Client: What surface does this minibinder cover on its target, a SigE family RNA polymerase sigma factor?

Target: MREQPDYVAYVRERSPRLLRTAYLLCRDWALAEDLLQATLVKAWRAWRRIEADPDPYVYRILVNTHASWTRRRWRGERPTERPADGPDPADGIGAAEDKAVLWDALGRLPHRQRATVVLRFFEDLSEPQVAAALGCSVGTVKSQTSKALAKLRVDPSVLASASREGE

Starting binder: MSIAEILEKNRDNPGRAFREVFRYIVEHGVSEEDKRVIREFKREQVPKAEPEEAVFLFVMYVQLLAR

This is the structural model for those sequences.
């Protein structure tokens, strides 16, 4: 007896969240859309073999595909001549500035650390689930999480929402 | 006012809730119980948010965890 989830229903339900996860990894909406599409194609090809919750398998494909693109870009491709898509400060004072500061902090993380915190805290995966998706030990997930959180800590004085309450 | 009270008072605007909590934490610190309360609020609100707001809520949440 096999309870196989329906692929079309899965895609319809999970694509918006998976796109946000891809965006946090790539920091570029066009790349995130491409990553999601590549991920879903690979998941479709393997779908008949997924016997339970598809999420762990889909997260592994997403992370592995992103890592493969990063390796290719790092080895032989020139860096993009255009900046990655980032927050547009046209939204006004405070919220836009804080978003840019926090976004930049995420972008400075090493790829493994960024993937770790996104899966742990955006997707709410357990440490063992993240370890399975990344192909590493739970101990590595713990250490990468700690290092990432330490690096993500910004000085409150650079955040408008934290410091600019003047009377 | 406590972090739980700030979050409850601002349930209709999660972005404002996290900004107020962040301001509170900068001045008063954060306990482990407060972190659990914040995590439950994030789990409730991030899936319902529009895409750009969900990203902002996530990055704010990570800043709170780093404290």
């Amino acid at each position: 007896m096999r309870e196989q989830p329906d692929y079309v229903a899965y895609v319809r339900e999970r694509s918006p969240r998976l796109l946000r996860t891809a965006y946090l990894l790539c920091r570029d909406w066009a790349l995130a859309e491409d990553l999601l599409q590549a991920t879903l194609v690979k998941a479709w090809r393997a779908w008949r073999r997924i016997e339970a919750d598809p999420d762990p398998y889909v997260y592994r494909i997403l992370v592995n595909t992103h890592a493969s693109w990063t390796r290719r870009r790092w080895r032989g491709e020139r860096p993009t001549e255009r900046p990655a898509d980032g927050p547009d400060p046209a939204d006004g004072i405070g919220a836009a500035e804080d978003k840019a500061v926090l976004w930049d902090a995420l972008g400075r993380l090493p790829h493994r650390q960024r993937a770790t915190v996104v899966l742990r805290f955006f997707e709410d995966l357990s440490e063992p689930q993240v370890a399975a998706a990344l192909g590493c030990s739970v101990g590595t997930v713990k250490s990468q999480t700690s290092k990432a959180l330490a690096k993500l800590r910004v000085d409150p004085s650079v955040l408008a929402s934290a410091s600019r309450e003047g009377e | 006012m406590s972090i739980a009270e700030i979050l409850e008072k601002n349930r209709d605007n999660p972005g404002r809730a996290f900004r107020e909590v962040f301001r509170y934490i900068v001045e008063h610190g954060v306990s482990e119980e407060d972190k659990r309360v914040i995590r439950e609020f994030k789990r409730e609100q991030v899936p319902k948010a529009e895409p750009e707001e969900a990203v902002f809520l996530f990055v704010m949440y990570v800043q709170l965890l780093a404290r």

Consultant: A largely helical one, with hydrophobic target residues such as Leu24, Leu102, Phe121 and Phe122 alongside charged Arg20, Lys99 and Asp124. All structures and binding effects here are computed, not measured.

Client: Is the binder improved by changing its Phe56 to Tyr?

Consultant: It appears so in the predictions, and this becomes the working design. Either ring, on the binder's fourth helix, rests against target Lys99. The added hydroxyl may suit that polar neighbourhood.

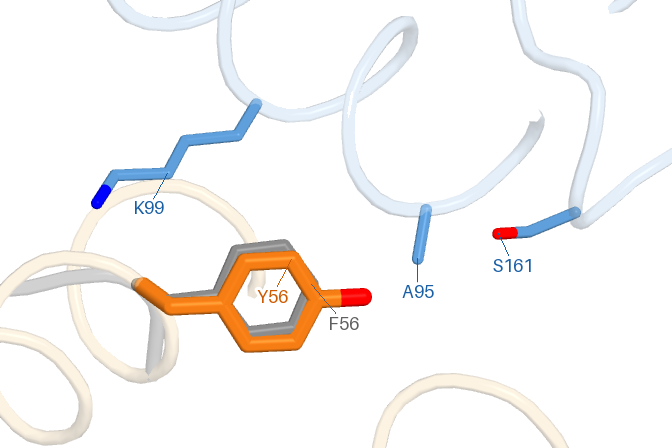
Phe56 to Tyr, old side chain gray and new orange, with target Ala95, Lys99 and Ser161 in blue. Dashes in these pictures mark polar contacts in a single prediction; a bond that most other predictions lack is treated as absent in the text.

Client: Do Lys42 to Val, Arg43 to Tyr, Glu52 to Arg and Arg67 to Leu loosen its hold?

Consultant: Yes, the predicted hold is far weaker, with no reliable placement. Binder Lys42 and Arg43 give up salt bridges to target Asp124, and position 52 turns positive where it had paired with target Lys99. Lost charge pairing is a plausible cause.

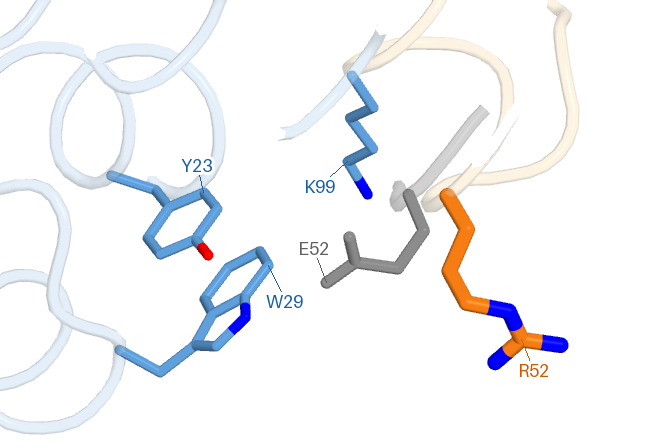
Glu52 to Arg, laid onto the earlier pose, with target Tyr23, Trp29 and Lys99.

Client: Which way does affinity move with Pro51 to Gly and Phe58 to Ala?

Consultant: Sharply downward in the model, and the pose is uncertain. Binder Pro51 meets target Trp29, while Phe58 nestles among target Leu24, Leu106, Val117, Val118, Phe121 and Phe122. Alanine probably leaves that pocket empty, and glycine may loosen the helix.

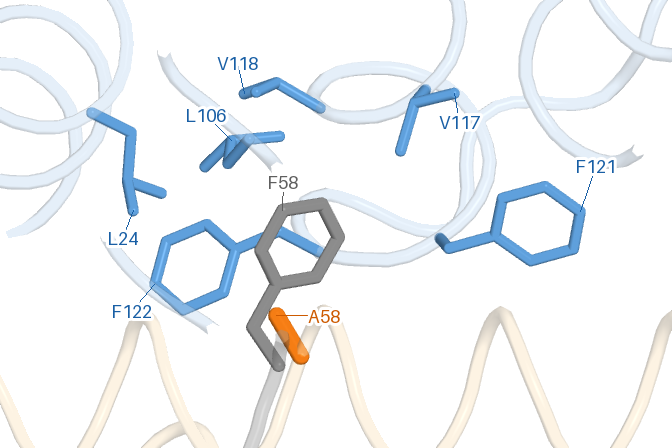
Phe58 to Ala, with target Leu24, Leu106, Val117, Val118, Phe121 and Phe122.

Client: Would Pro47 to Leu with Gln63 to Asn bind less well than the working design?

Consultant: No, it is predicted to bind better, and both are kept. Pro47, in the binder's third helix, only grazes target Arg20; leucine reaches target Pro16 and Arg17, and its backbone hydrogen-bonds to Arg20. The shorter Asn63 keeps hydrogen bonds to the target backbone at Leu152 and Val154, and leans on target Leu159 instead of Leu102. Either substitution could be responsible.

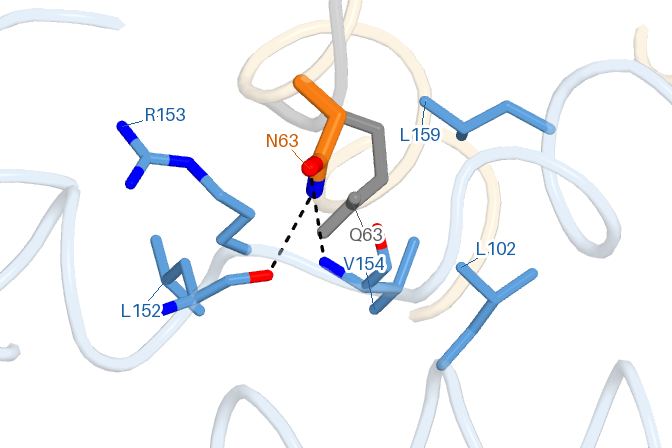
Gln63 to Asn, with target Leu102, Leu152, Val154 and Leu159.

Client: Is the binder improved by Val55 to Met and Asn63 to Tyr?

Consultant: It appears not; predicted binding worsens greatly, with no dependable pose. Binder Val55 fits against target Tyr23, Arg27, Trp103 and Leu106, and Asn63 bonds to the target backbone. Larger side chains may crowd either site.

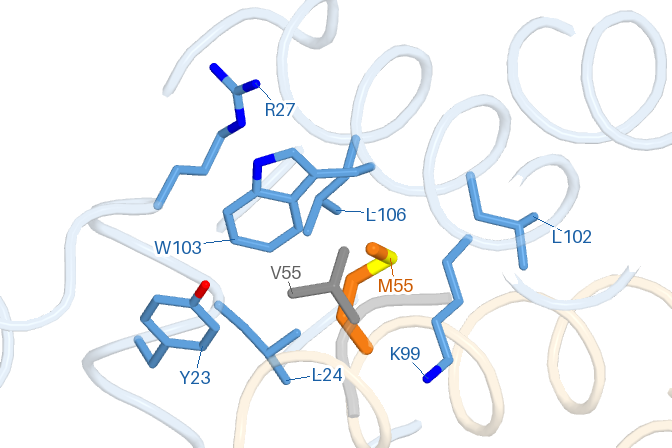
Val55 to Met, with target Tyr23, Arg27, Trp103 and Leu106.

Client: Do Arg23 to Met, Met60 to Tyr, Tyr61 to Phe and Arg67 to Pro reduce the hold?

Consultant: Yes, severely in the prediction, which settles on no clear arrangement. Binder Met60 lies against target Leu102 and Leu159, where a rigid ring may not fit, and Tyr61 touches target Phe121. No single substitution can be blamed.

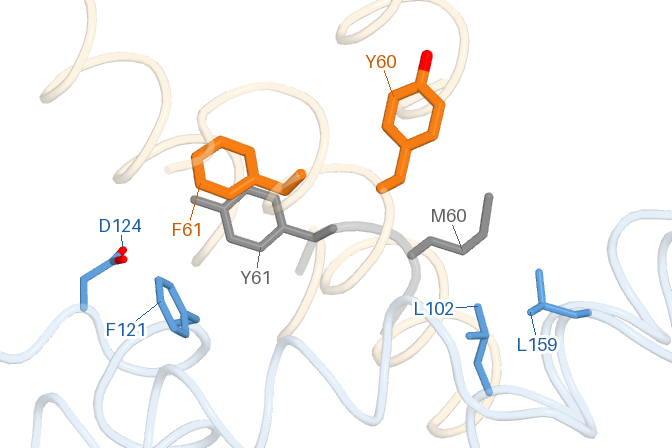
Met60 to Tyr and Tyr61 to Phe, with target Leu102, Phe121, Asp124 and Leu159.

Client: Where does affinity go with Glu50 to Ala alone?

Consultant: Far downward, as computed. This binder loop position only brushes target Arg20 either way, so its contacts explain little. The negative charge may help at a distance; elsewhere, binder Val55 loses target Leu106.

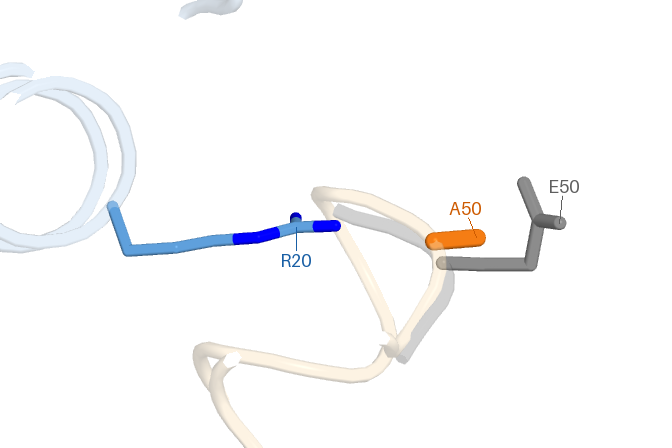
Glu50 to Ala, with target Arg20.

Client: Would a design with Lys42 to Leu and Met60 to Leu bind less well?

Consultant: Yes, much less well by prediction. Binder position 42 loses its salt bridge to target Asp124 and its bonds to the target backbone at Phe121 and Phe122. Leu60 keeps target Leu102 but misses Leu159. Either loss could matter.

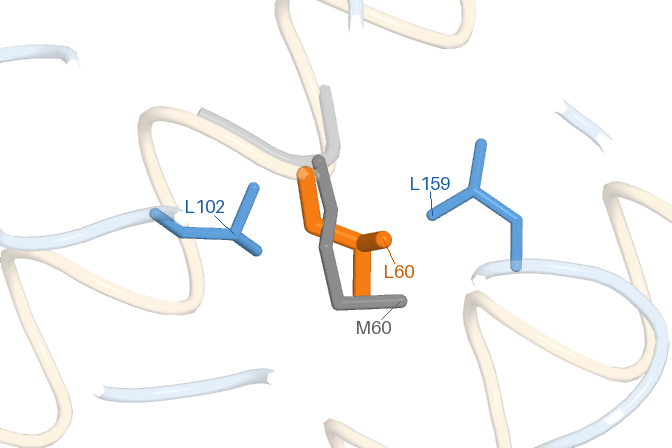
Met60 to Leu, with target Leu102 and Leu159.

Client: Is the binder improved by Lys42 to Leu with Glu52 to Ser?

Consultant: It appears so in the model, and both join the working design. Leu42 only skims target Phe121, and Ser52 gives up a bond to target Gly86, but binder Arg19 gains hydrogen bonds to target Ser163. Lys42 is dispensable here, which casts suspicion on Leu60 in the previous design.

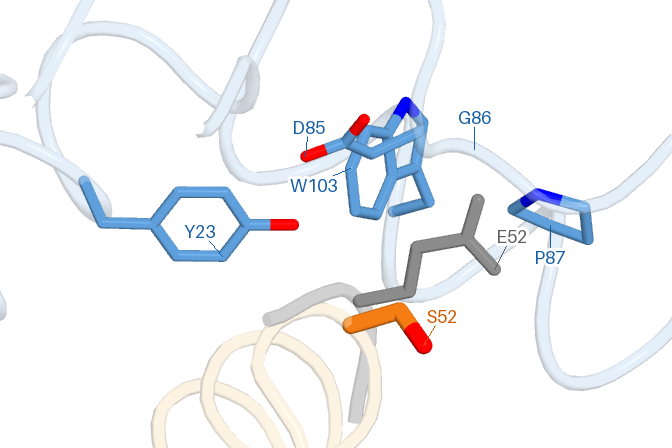
Glu52 to Ser, with target Tyr23, Asp85, Gly86 and Trp103.

Client: Do Met1 to Pro and Tyr61 to Phe weaken the hold?

Consultant: No, the predicted hold is about the same, and neither is adopted. Neither position now has a lasting target contact, with either side chain.

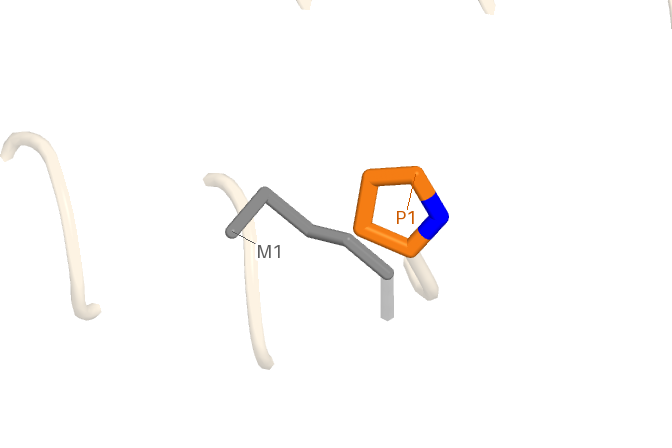
Met1 to Pro, with no target residue close enough to draw.

Client: Which direction does affinity take with Asp34 to Glu and Glu53 to Met?

Consultant: Steeply downward in the prediction. Binder position 34 stays off the interface. Met53 still touches target Lys99 but cannot form glutamate's salt bridge, the likelier cause.

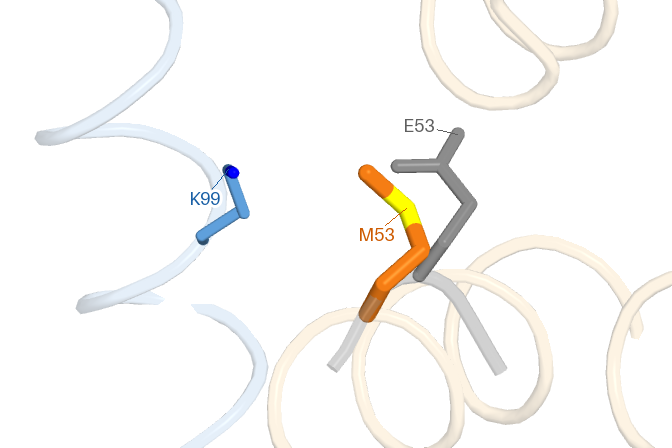
Glu53 to Met, with target Lys99.

Client: Would Ser31 to Asp with Glu53 to Met bind less well?

Consultant: Yes, far less well as modelled, and the pose shifts. Binder loop position 31 has no steady target partner, while the bridge to target Lys99 disappears again, strengthening the case for Glu53.

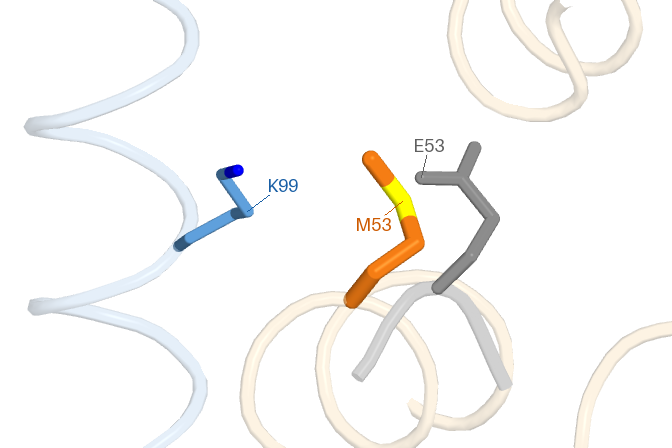
Glu53 to Met, beside target Lys99.

Client: Is the binder improved by Val26 to Asp and Ser31 to Asp?

Consultant: It appears not; predicted binding hardly changes, so the working design stands. Neither position engages the target before or after. Tolerance of Asp31 here further implicates Met53.

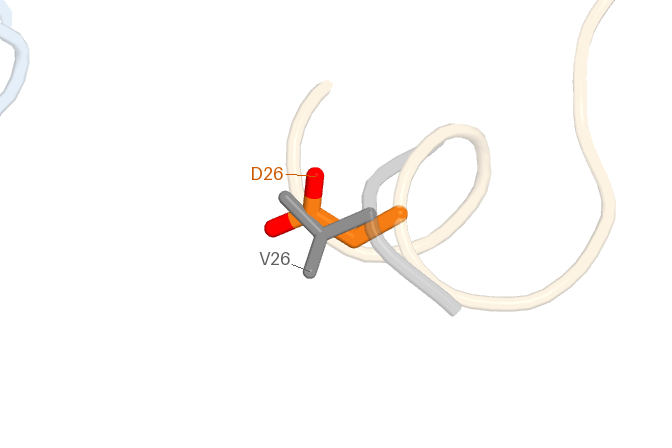
Val26 to Asp, with no target residue close enough to draw.

Client: Do Glu50 to Asp and Val62 to Tyr loosen the hold?

Consultant: Yes, the computed hold drops greatly. The shorter Asp50 loses its faint touch on target Arg20, and position 62 trades target Phe121 for Leu149. The binder shifts, perhaps pushed by tyrosine's bulk, and its Arg39 loses a salt bridge to target Asp124.

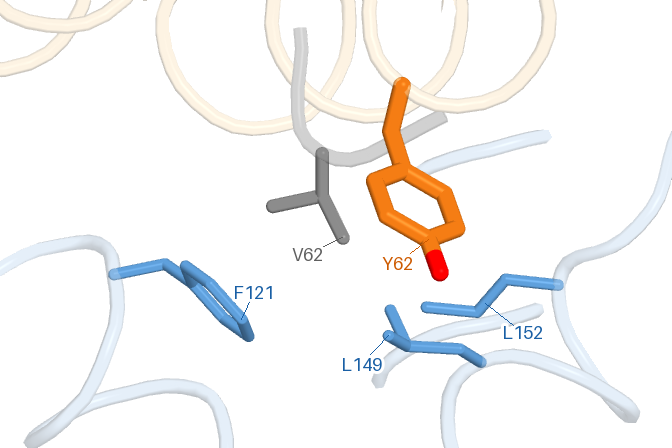
Val62 to Tyr, with target Phe121, Leu149 and Leu152.

Client: Which way does affinity move with Leu42 to His and Arg43 to Tyr?

Consultant: Far downward by prediction, leaving no trustworthy pose. Binder Arg43 lies against target Phe122 and pairs with Asp124. Tyrosine cannot supply that charge, though histidine may also contribute to the loss.

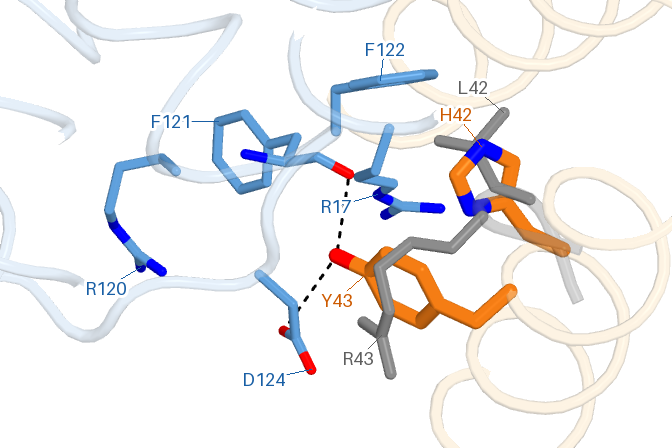
Arg43 to Tyr and Leu42 to His, with target Arg17, Phe121, Phe122 and Asp124.

Client: Would Tyr56 to Lys with Arg67 to Asn bind less well?

Consultant: No, about as well in the model; neither is kept. Lys56 loses target Pro87, Leu102 and Trp103 but bonds to the backbone of target Ala162. Asn67 removes a positive charge near target Arg153. Gains and losses may cancel.

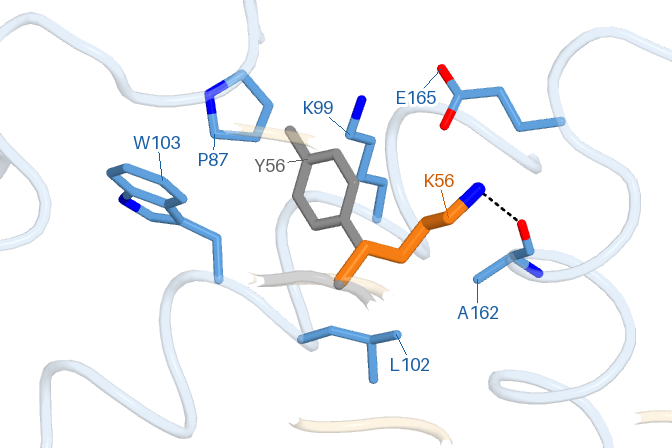
Tyr56 to Lys, with target Pro87, Lys99, Leu102, Trp103 and Ala162.

Client: Is the binder improved by Met1 to Pro, Val26 to Asp, Asp34 to Glu and Tyr61 to Phe?

Consultant: It appears so by prediction, and all four enter the working design. None steadily touches the target. Binder Asn63 gains contact with target Arg153, but the contacts offer no clear explanation.

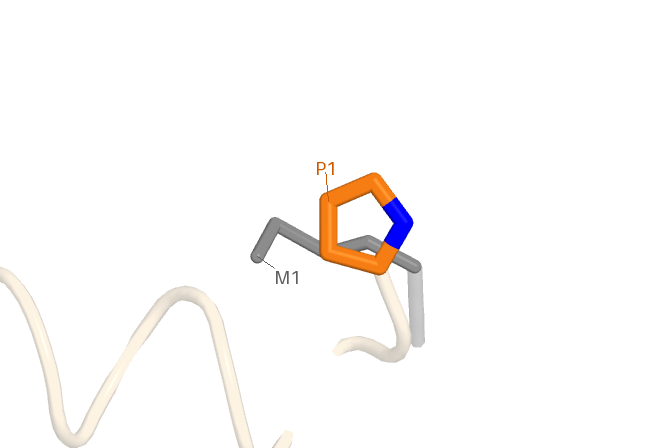
Met1 to Pro, with no target residue near enough to show.

Client: Do Arg19 to Leu and Glu53 to Lys reduce the hold?

Consultant: Yes, the predicted hold is reduced. Leu19, on the binder's second helix, touches target Ala160 and Ser163 but lacks arginine's hydrogen bonds to Ser163 and salt bridge to target Glu167. Lys53 forfeits the bridge to target Lys99. Both losses may count.

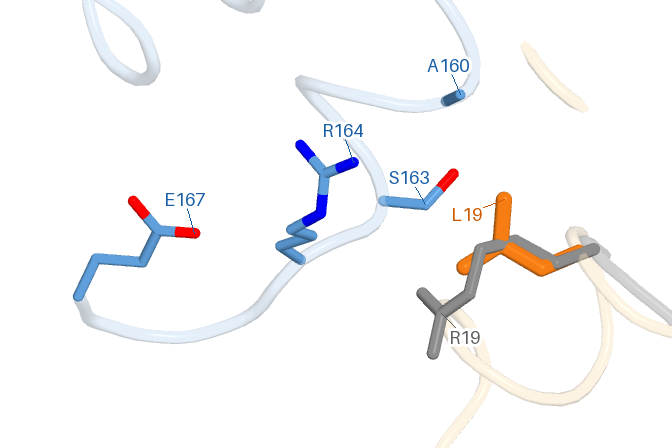
Arg19 to Leu, with target Ala160, Ser163, Arg164 and Glu167.

Client: Where does affinity go with Phe58 to Trp and Val62 to Phe?

Consultant: Sharply downward as computed, with no convincing placement. Binder Phe58 already occupies its hydrophobic pocket, and Val62 sits against target Phe121 and Leu152. Enlarging both probably overfills the space.

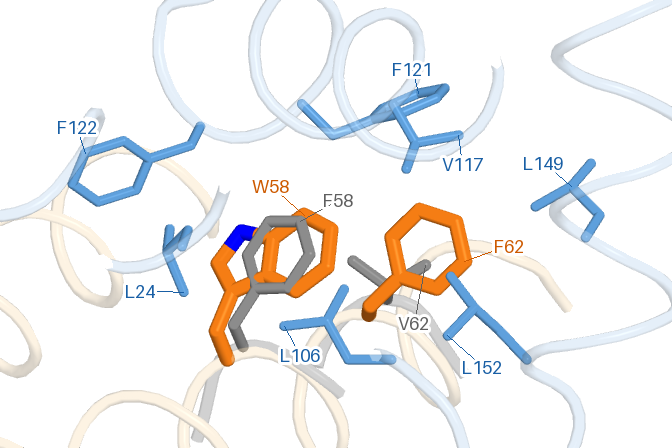
Phe58 to Trp and Val62 to Phe, with target Leu24, Leu106, Phe121, Phe122 and Leu152.

Client: Which design is best overall?

Consultant: The one carrying Pro1, Asp26, Glu34, Leu42, Leu47, Ser52, Tyr56, Phe61 and Asn63, predicted to bind far better than the start.

Its sequence: PSIAEILEKNRDNPGRAFREVFRYIDEHGVSEEEKRVIREFLREQVLKAEPSEAVYLFVMFVNLLAR

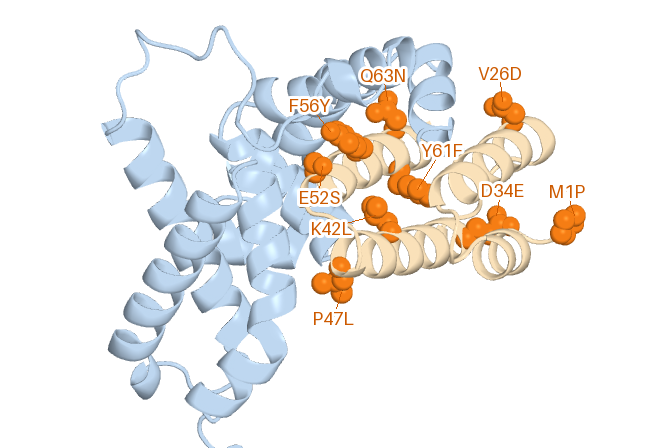
The final complex, target pale blue and binder pale orange, with side chains that differ from the start as orange spheres.

Client: What does this target want from a binder?

Consultant: The predictions favor a closely fitted hydrophobic face on the binder's fourth helix: Phe58 in the pocket beside target Phe121 and Phe122, compact valines at 55 and 62, and flexible Met60 against target Leu102. Tyr56 is the only gain traced to a single substitution. Binder Leu47 near target Arg17 and Asn63 on the target backbone are favored as a pair.

Around that face, they favor complementary charges: binder Glu53 for target Lys99, Glu50 near target Arg20, Arg19 by target Ser163 and Glu167, and Arg39 and Arg43 around target Phe122 and Asp124. They argue against removing those charges, shrinking Phe58 or adding bulk at binder positions 55, 58, 60, 62 and 63, although most of these warnings are inferred from combined substitutions.